Designing a minibinder against a Chloroflexota phosphoesterase

The target is a phosphoesterase from Chloroflexota: MRTMTVGLIADTHVPQRLERLPPQVAGVFRGVALILHAGDLNRWPVLEELARLAPVVAVRGNADLGLRLPWREIVEINGVRIGLVHGHGGWPVYLRNKIRETVIGFEPLRYLRYARFAFPEPVHVIVSGHTHRPHLVRVNGVWLVNPGPVAPDYYIQQGPAVGLLHVSPGNLRYEWIDLSSGRTRDWALPLFSEGRDEMGSYKTGQPRHDSHISPVDRSGITVW

The starting binder is: MTKERFARLAASLSEERQRRLEAAGLIRRTDGEPVPWLGSSLQEFQAAILPPGIKVPWSPLAAR

All structures and binding effects described here come from computational prediction, not from experiment.

What does Gln46Met, in the binder's third helix, do? It is predicted to be strongly advantageous. Both side chains rest against target Pro55 and Val56, but methionine gives up a hydrogen bond to the Val56 backbone. This nonpolar patch probably suits a greasier partner, although the binder's Arg5 also shifts from target Glu48 to Trp44 and Gly66. This candidate becomes the parent sequence, the base for further mutations.

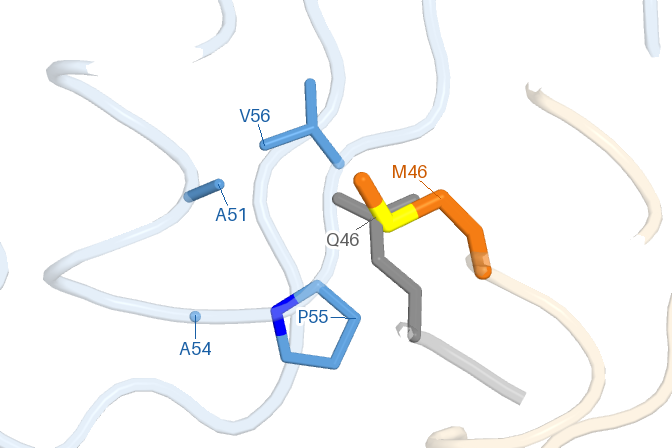
Gln46Met beside target Pro55 and Val56, with the old side chain gray, the new one orange and target residues blue. Here and below, any dashes link polar atoms that lie close in one sampled model; the discussion ignores those that don't recur across predictions.

How does Arg5Thr + Leu9Asn + Met46Lys fare? The predicted effect is strongly negative, and the binder cannot be placed reliably. In the parent sequence, Arg5 and Leu9 of the first helix lie against target Trp44. Shortening one, making the other polar and charging position 46 could each contribute.

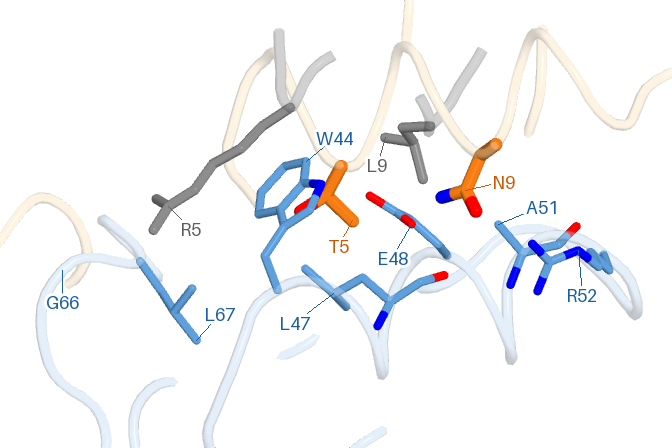
Leu9Asn and Arg5Thr, overlaid on the earlier pose, near target Trp44 and Glu48.

What about Arg17Pro + Met46Val + Lys55Glu? This is predicted to be very damaging, leaving no dependable binding arrangement. Proline may disrupt the binder's second helix, valine has less reach than methionine, and the new glutamate could repel target Glu76.

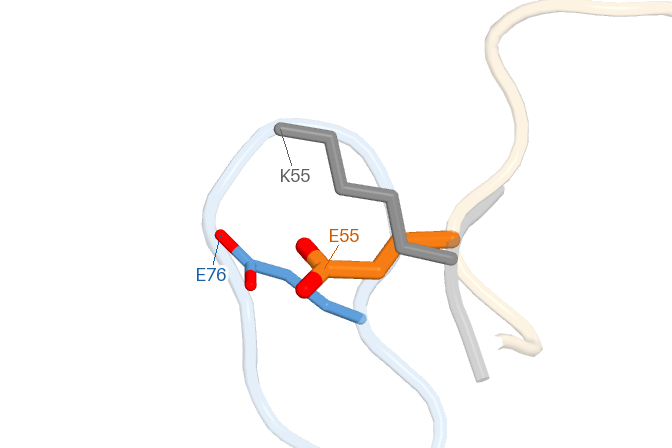
Lys55Glu, overlaid on the earlier pose, beside target Glu76.

What follows from Arg5Met + Phe6Arg + Ile54Met? The predicted effect is sharply negative, with the binder's placement uncertain. Binder Arg5 and Phe6 normally touch target Trp44, while Ile54, in the binder's third strand, nestles among target Met4, Ala33, Leu34 and Ile77. Either patch, or both, may be disturbed.

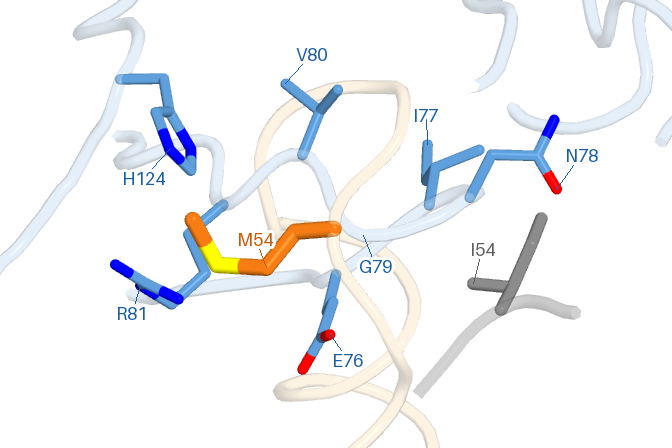
Ile54Met, overlaid on the earlier pose, near target Glu76, Ile77 and Asn78.

Does Arg17Glu alone make a difference? It is predicted to be damaging. The binder's arginine lies against target Pro55, which glutamate hardly reaches, so the longer side chain may supply useful packing.

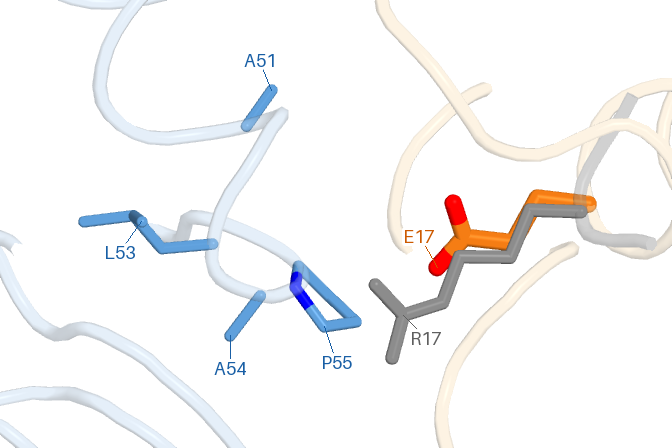
Arg17Glu near target Ala54 and Pro55.

Where does Gln43Trp + Lys55Asn + Trp58Asn lead? The predicted effect is strongly negative. The new tryptophan meets target Val57 and Glu73, and position 55 keeps its backbone bond to target Glu76. The binder's first helix loses some interactions, but the contacts do not clearly explain so large a drop.

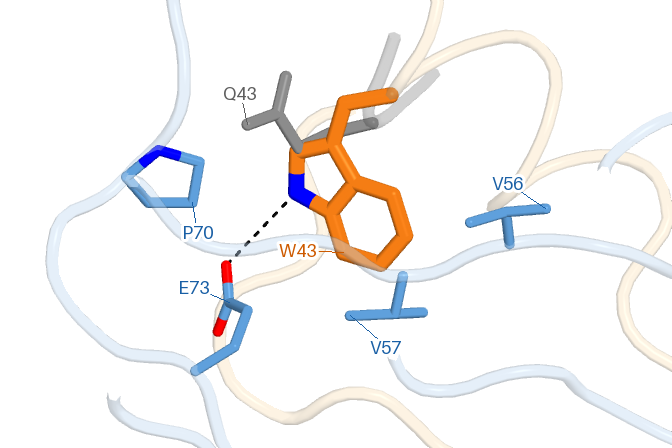
Gln43Trp beside target Val57 and Glu73.

What happens with Arg5Ser + Met46Gln + Gly53Asp? The candidate is predicted to be severely damaged, and no trustworthy complex emerges. It undoes the methionine, shortens binder Arg5 and replaces a loop glycine whose backbone bonds to target Asn78. That loop may need glycine's flexibility, but the effects cannot be separated.

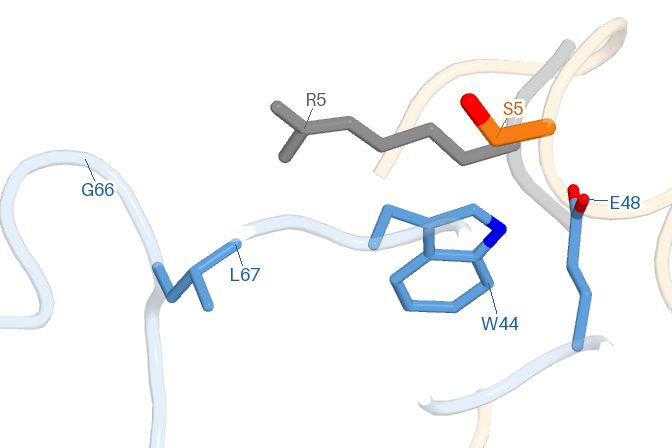
Arg5Ser near target Trp44, Glu48 and Gly66.

And Lys55Gln by itself? It is predicted to be tolerated, with no clear gain, so the parent sequence stays. Either residue pairs with target Glu76 through its backbone, which probably explains why this side-chain swap matters little.

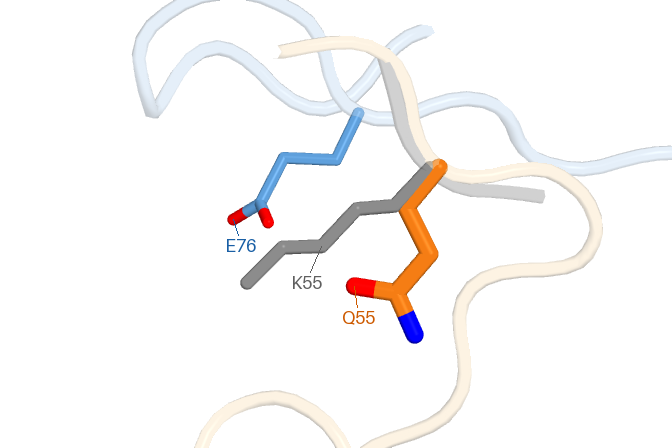
Lys55Gln beside target Glu76.

How does Ser14Pro + Pro36Glu + Met46Gln compare? Its predicted effect is strongly negative. Binder positions 14 and 36 make no lasting target contact, while glutamine regains the bond to target Val56 but lacks methionine's contact with Pro55. Losing methionine plausibly contributes, and the proline changes may alter the binder's shape.

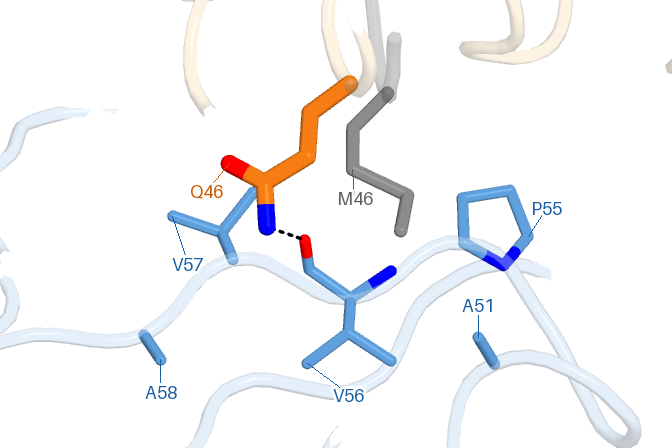
Met46Gln near target Pro55 and Val56.

What if the combination is Pro36Glu + Leu42Phe + Met46Gln? This is predicted to be tolerated, matching the parent sequence without replacing it. Binder Leu42, in the third helix, only grazes the target, whereas phenylalanine settles against its Trp44, Leu47 and Ala51. The added aromatic packing may offset the loss of methionine.

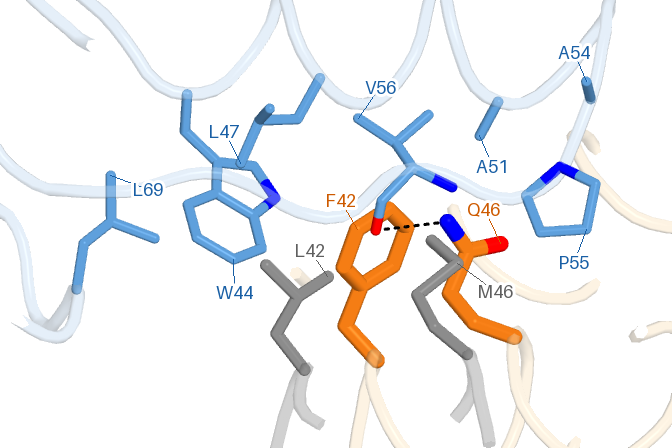
Met46Gln and Leu42Phe among target Trp44, Leu47, Ala51, Pro55 and Val56.

What comes of Arg8Ala + Pro36Glu + Gln43Arg? The predicted effect is neutral, and the candidate is set aside. Alanine removes a salt bridge to target Glu48 while the new arginine forms one with target Glu73, so the changes may cancel.

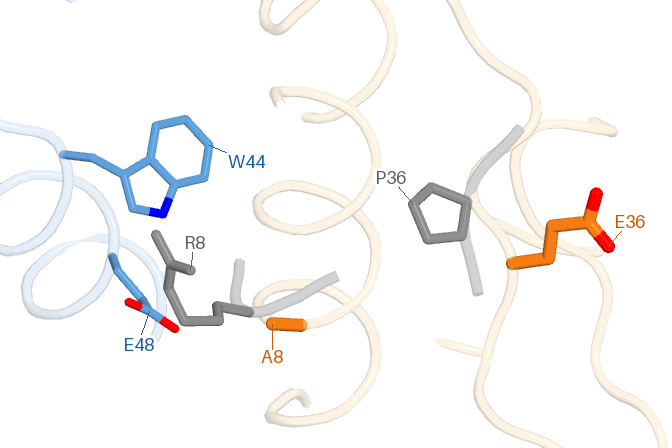
Arg8Ala and Pro36Glu, shown with target Trp44 and Glu48.

How is Leu42Ala + Pro52Asp + Gly53Asp received? It is predicted to be highly damaging, with no reliable placement. Alanine offers less nonpolar surface, and two adjacent negative charges enter the binder loop near target Met4, possibly unsettling the strand that follows.

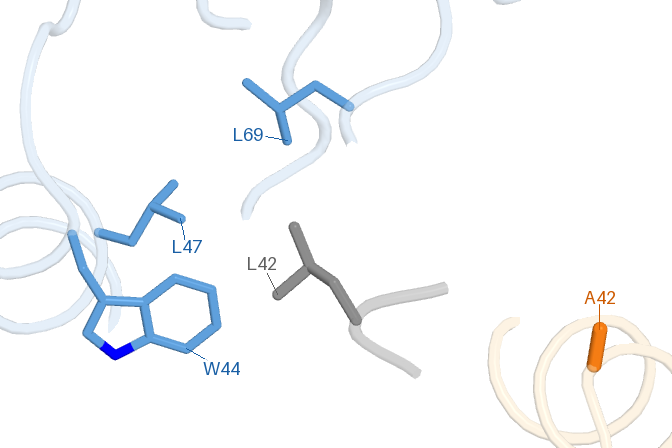
Leu42Ala, overlaid on the earlier pose, near target Trp44, Leu47 and Leu69.

What does Leu42Trp + Ile49Leu + Pro57Lys bring? It is predicted to be advantageous, and all three mutations enter the parent sequence. Tryptophan spans target Trp44, Leu47, Ala51, Val56 and Leu69 and hydrogen bonds to the Val56 backbone. Binder Leu49 keeps the contact with target Pro55. Lysine, which has the backbone NH that proline lacks, pairs with the backbone of target Ile74. Fuller packing and longer strand pairing may both help.

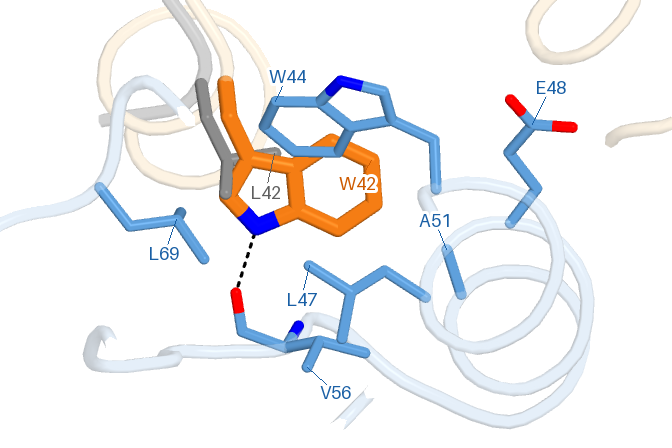
Leu42Trp among target Trp44, Leu47, Ala51, Val56 and Leu69.

What is the effect of Pro36Glu + Trp37Phe + Leu61Glu? The prediction is positive, and this candidate becomes the parent sequence. Binder positions 36 and 37, in the second strand, have no persistent target contact. In the binder's tail, Glu61 gives up leucine's contact with target Leu69 but adds a salt bridge to target Arg68. That pairing is a possible cause, though it is not tested alone.

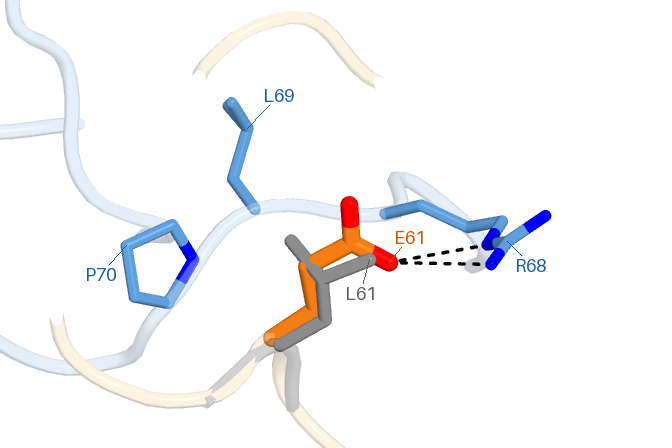
Leu61Glu beside target Arg68 and Leu69.

How does Trp42Leu + Gln43Arg + Lys57Arg turn out? It is predicted to be damaging. Leucine retains target Trp44 and Leu47 but loses Ala51, Val56, Leu69 and the hydrogen bond. The arginines form salt bridges with target Glu73 and Glu76, although binder Arg57 also approaches the like-charged target Arg81. Lost packing, perhaps with that repulsion, seems to outweigh the new bridges.

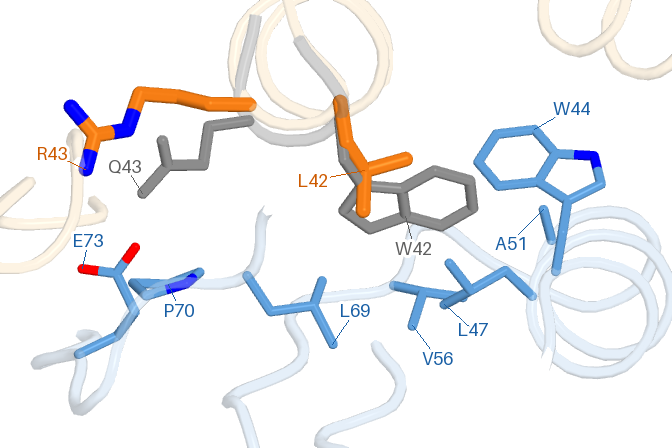
Trp42Leu and Gln43Arg near target Trp44, Leu47, Val56 and Glu73.

What about Leu13Thr + Leu50Ala + Ala62Ile, all in binder loops? The predicted effect is strongly negative. Threonine loses leucine's contact with target Arg52, and binder Leu9 and Ser12 lose interactions there too. Alanine at 50 no longer brushes target Leu34. Isoleucine adds contacts with target Arg60 and Pro70, but these apparently cannot compensate for the missing leucines.

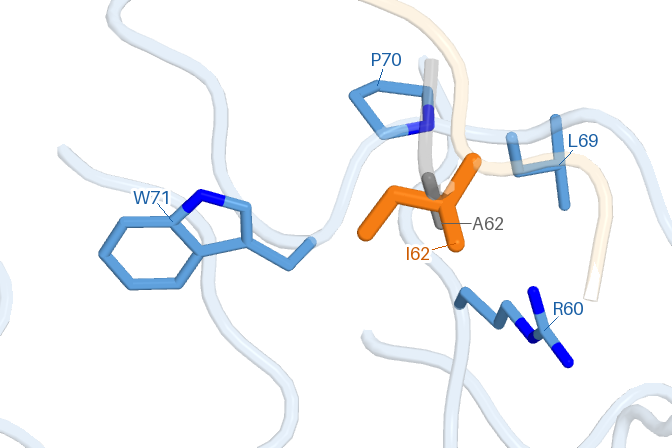
Ala62Ile among target Arg60, Leu69, Pro70 and Trp71.

Does Glu61Pro change anything? It is predicted to be tolerated, and the parent sequence is unchanged. Proline loses the salt bridge but rests against target Arg68 and Leu69, while binder Arg64 also reaches Arg68. A negative charge at 61 therefore appears optional, a reason not to credit the earlier gain to that bridge alone.

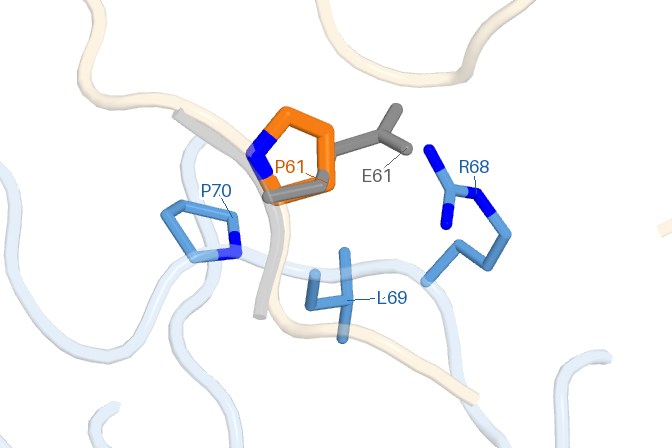
Glu61Pro beside target Arg68 and Leu69.

The best design overall carries Pro36Glu + Trp37Phe + Leu42Trp + Gln46Met + Ile49Leu + Pro57Lys + Leu61Glu, a set predicted to be strongly advantageous over the start: MTKERFARLAASLSEERQRRLEAAGLIRRTDGEPVEFLGSSWQEFMAALLPPGIKVKWSPEAAR

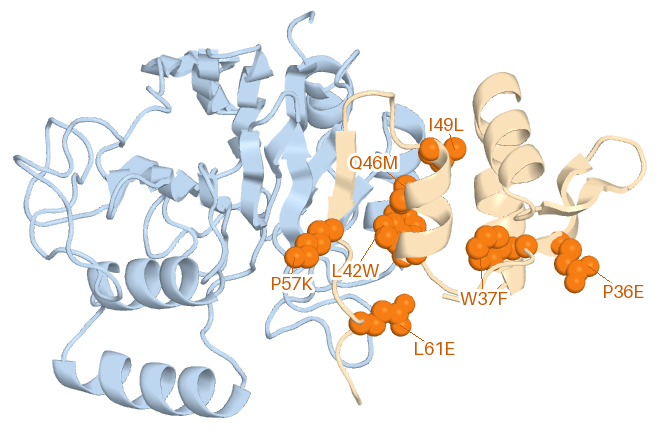
The final complex, with the target pale blue, the binder pale orange and side chains that differ from the start as orange spheres.

The predictions favor a binder whose third helix covers the target's nonpolar surface from Trp44 to Val56, with a large aromatic at 42, methionine at 46 and an aliphatic residue at 49. Of these, only methionine shows its predicted benefit in isolation. They also favor a strand that sets binder Ile54 among target Met4, Ala33, Leu34 and Ile77, and pairs the backbones of positions 55 and 57 with target Glu76 and Ile74. Binder position 55 accepts lysine or glutamine, and 61 accepts glutamate or proline.

The predictions disfavor glutamate at binder position 17 and, on evidence from combined mutations, a smaller residue at 42, acidic residues at 52 and 53, and loss of the leucines at 9, 13 and 50. Extra salt bridges are not expected to make up reliably for lost nonpolar packing.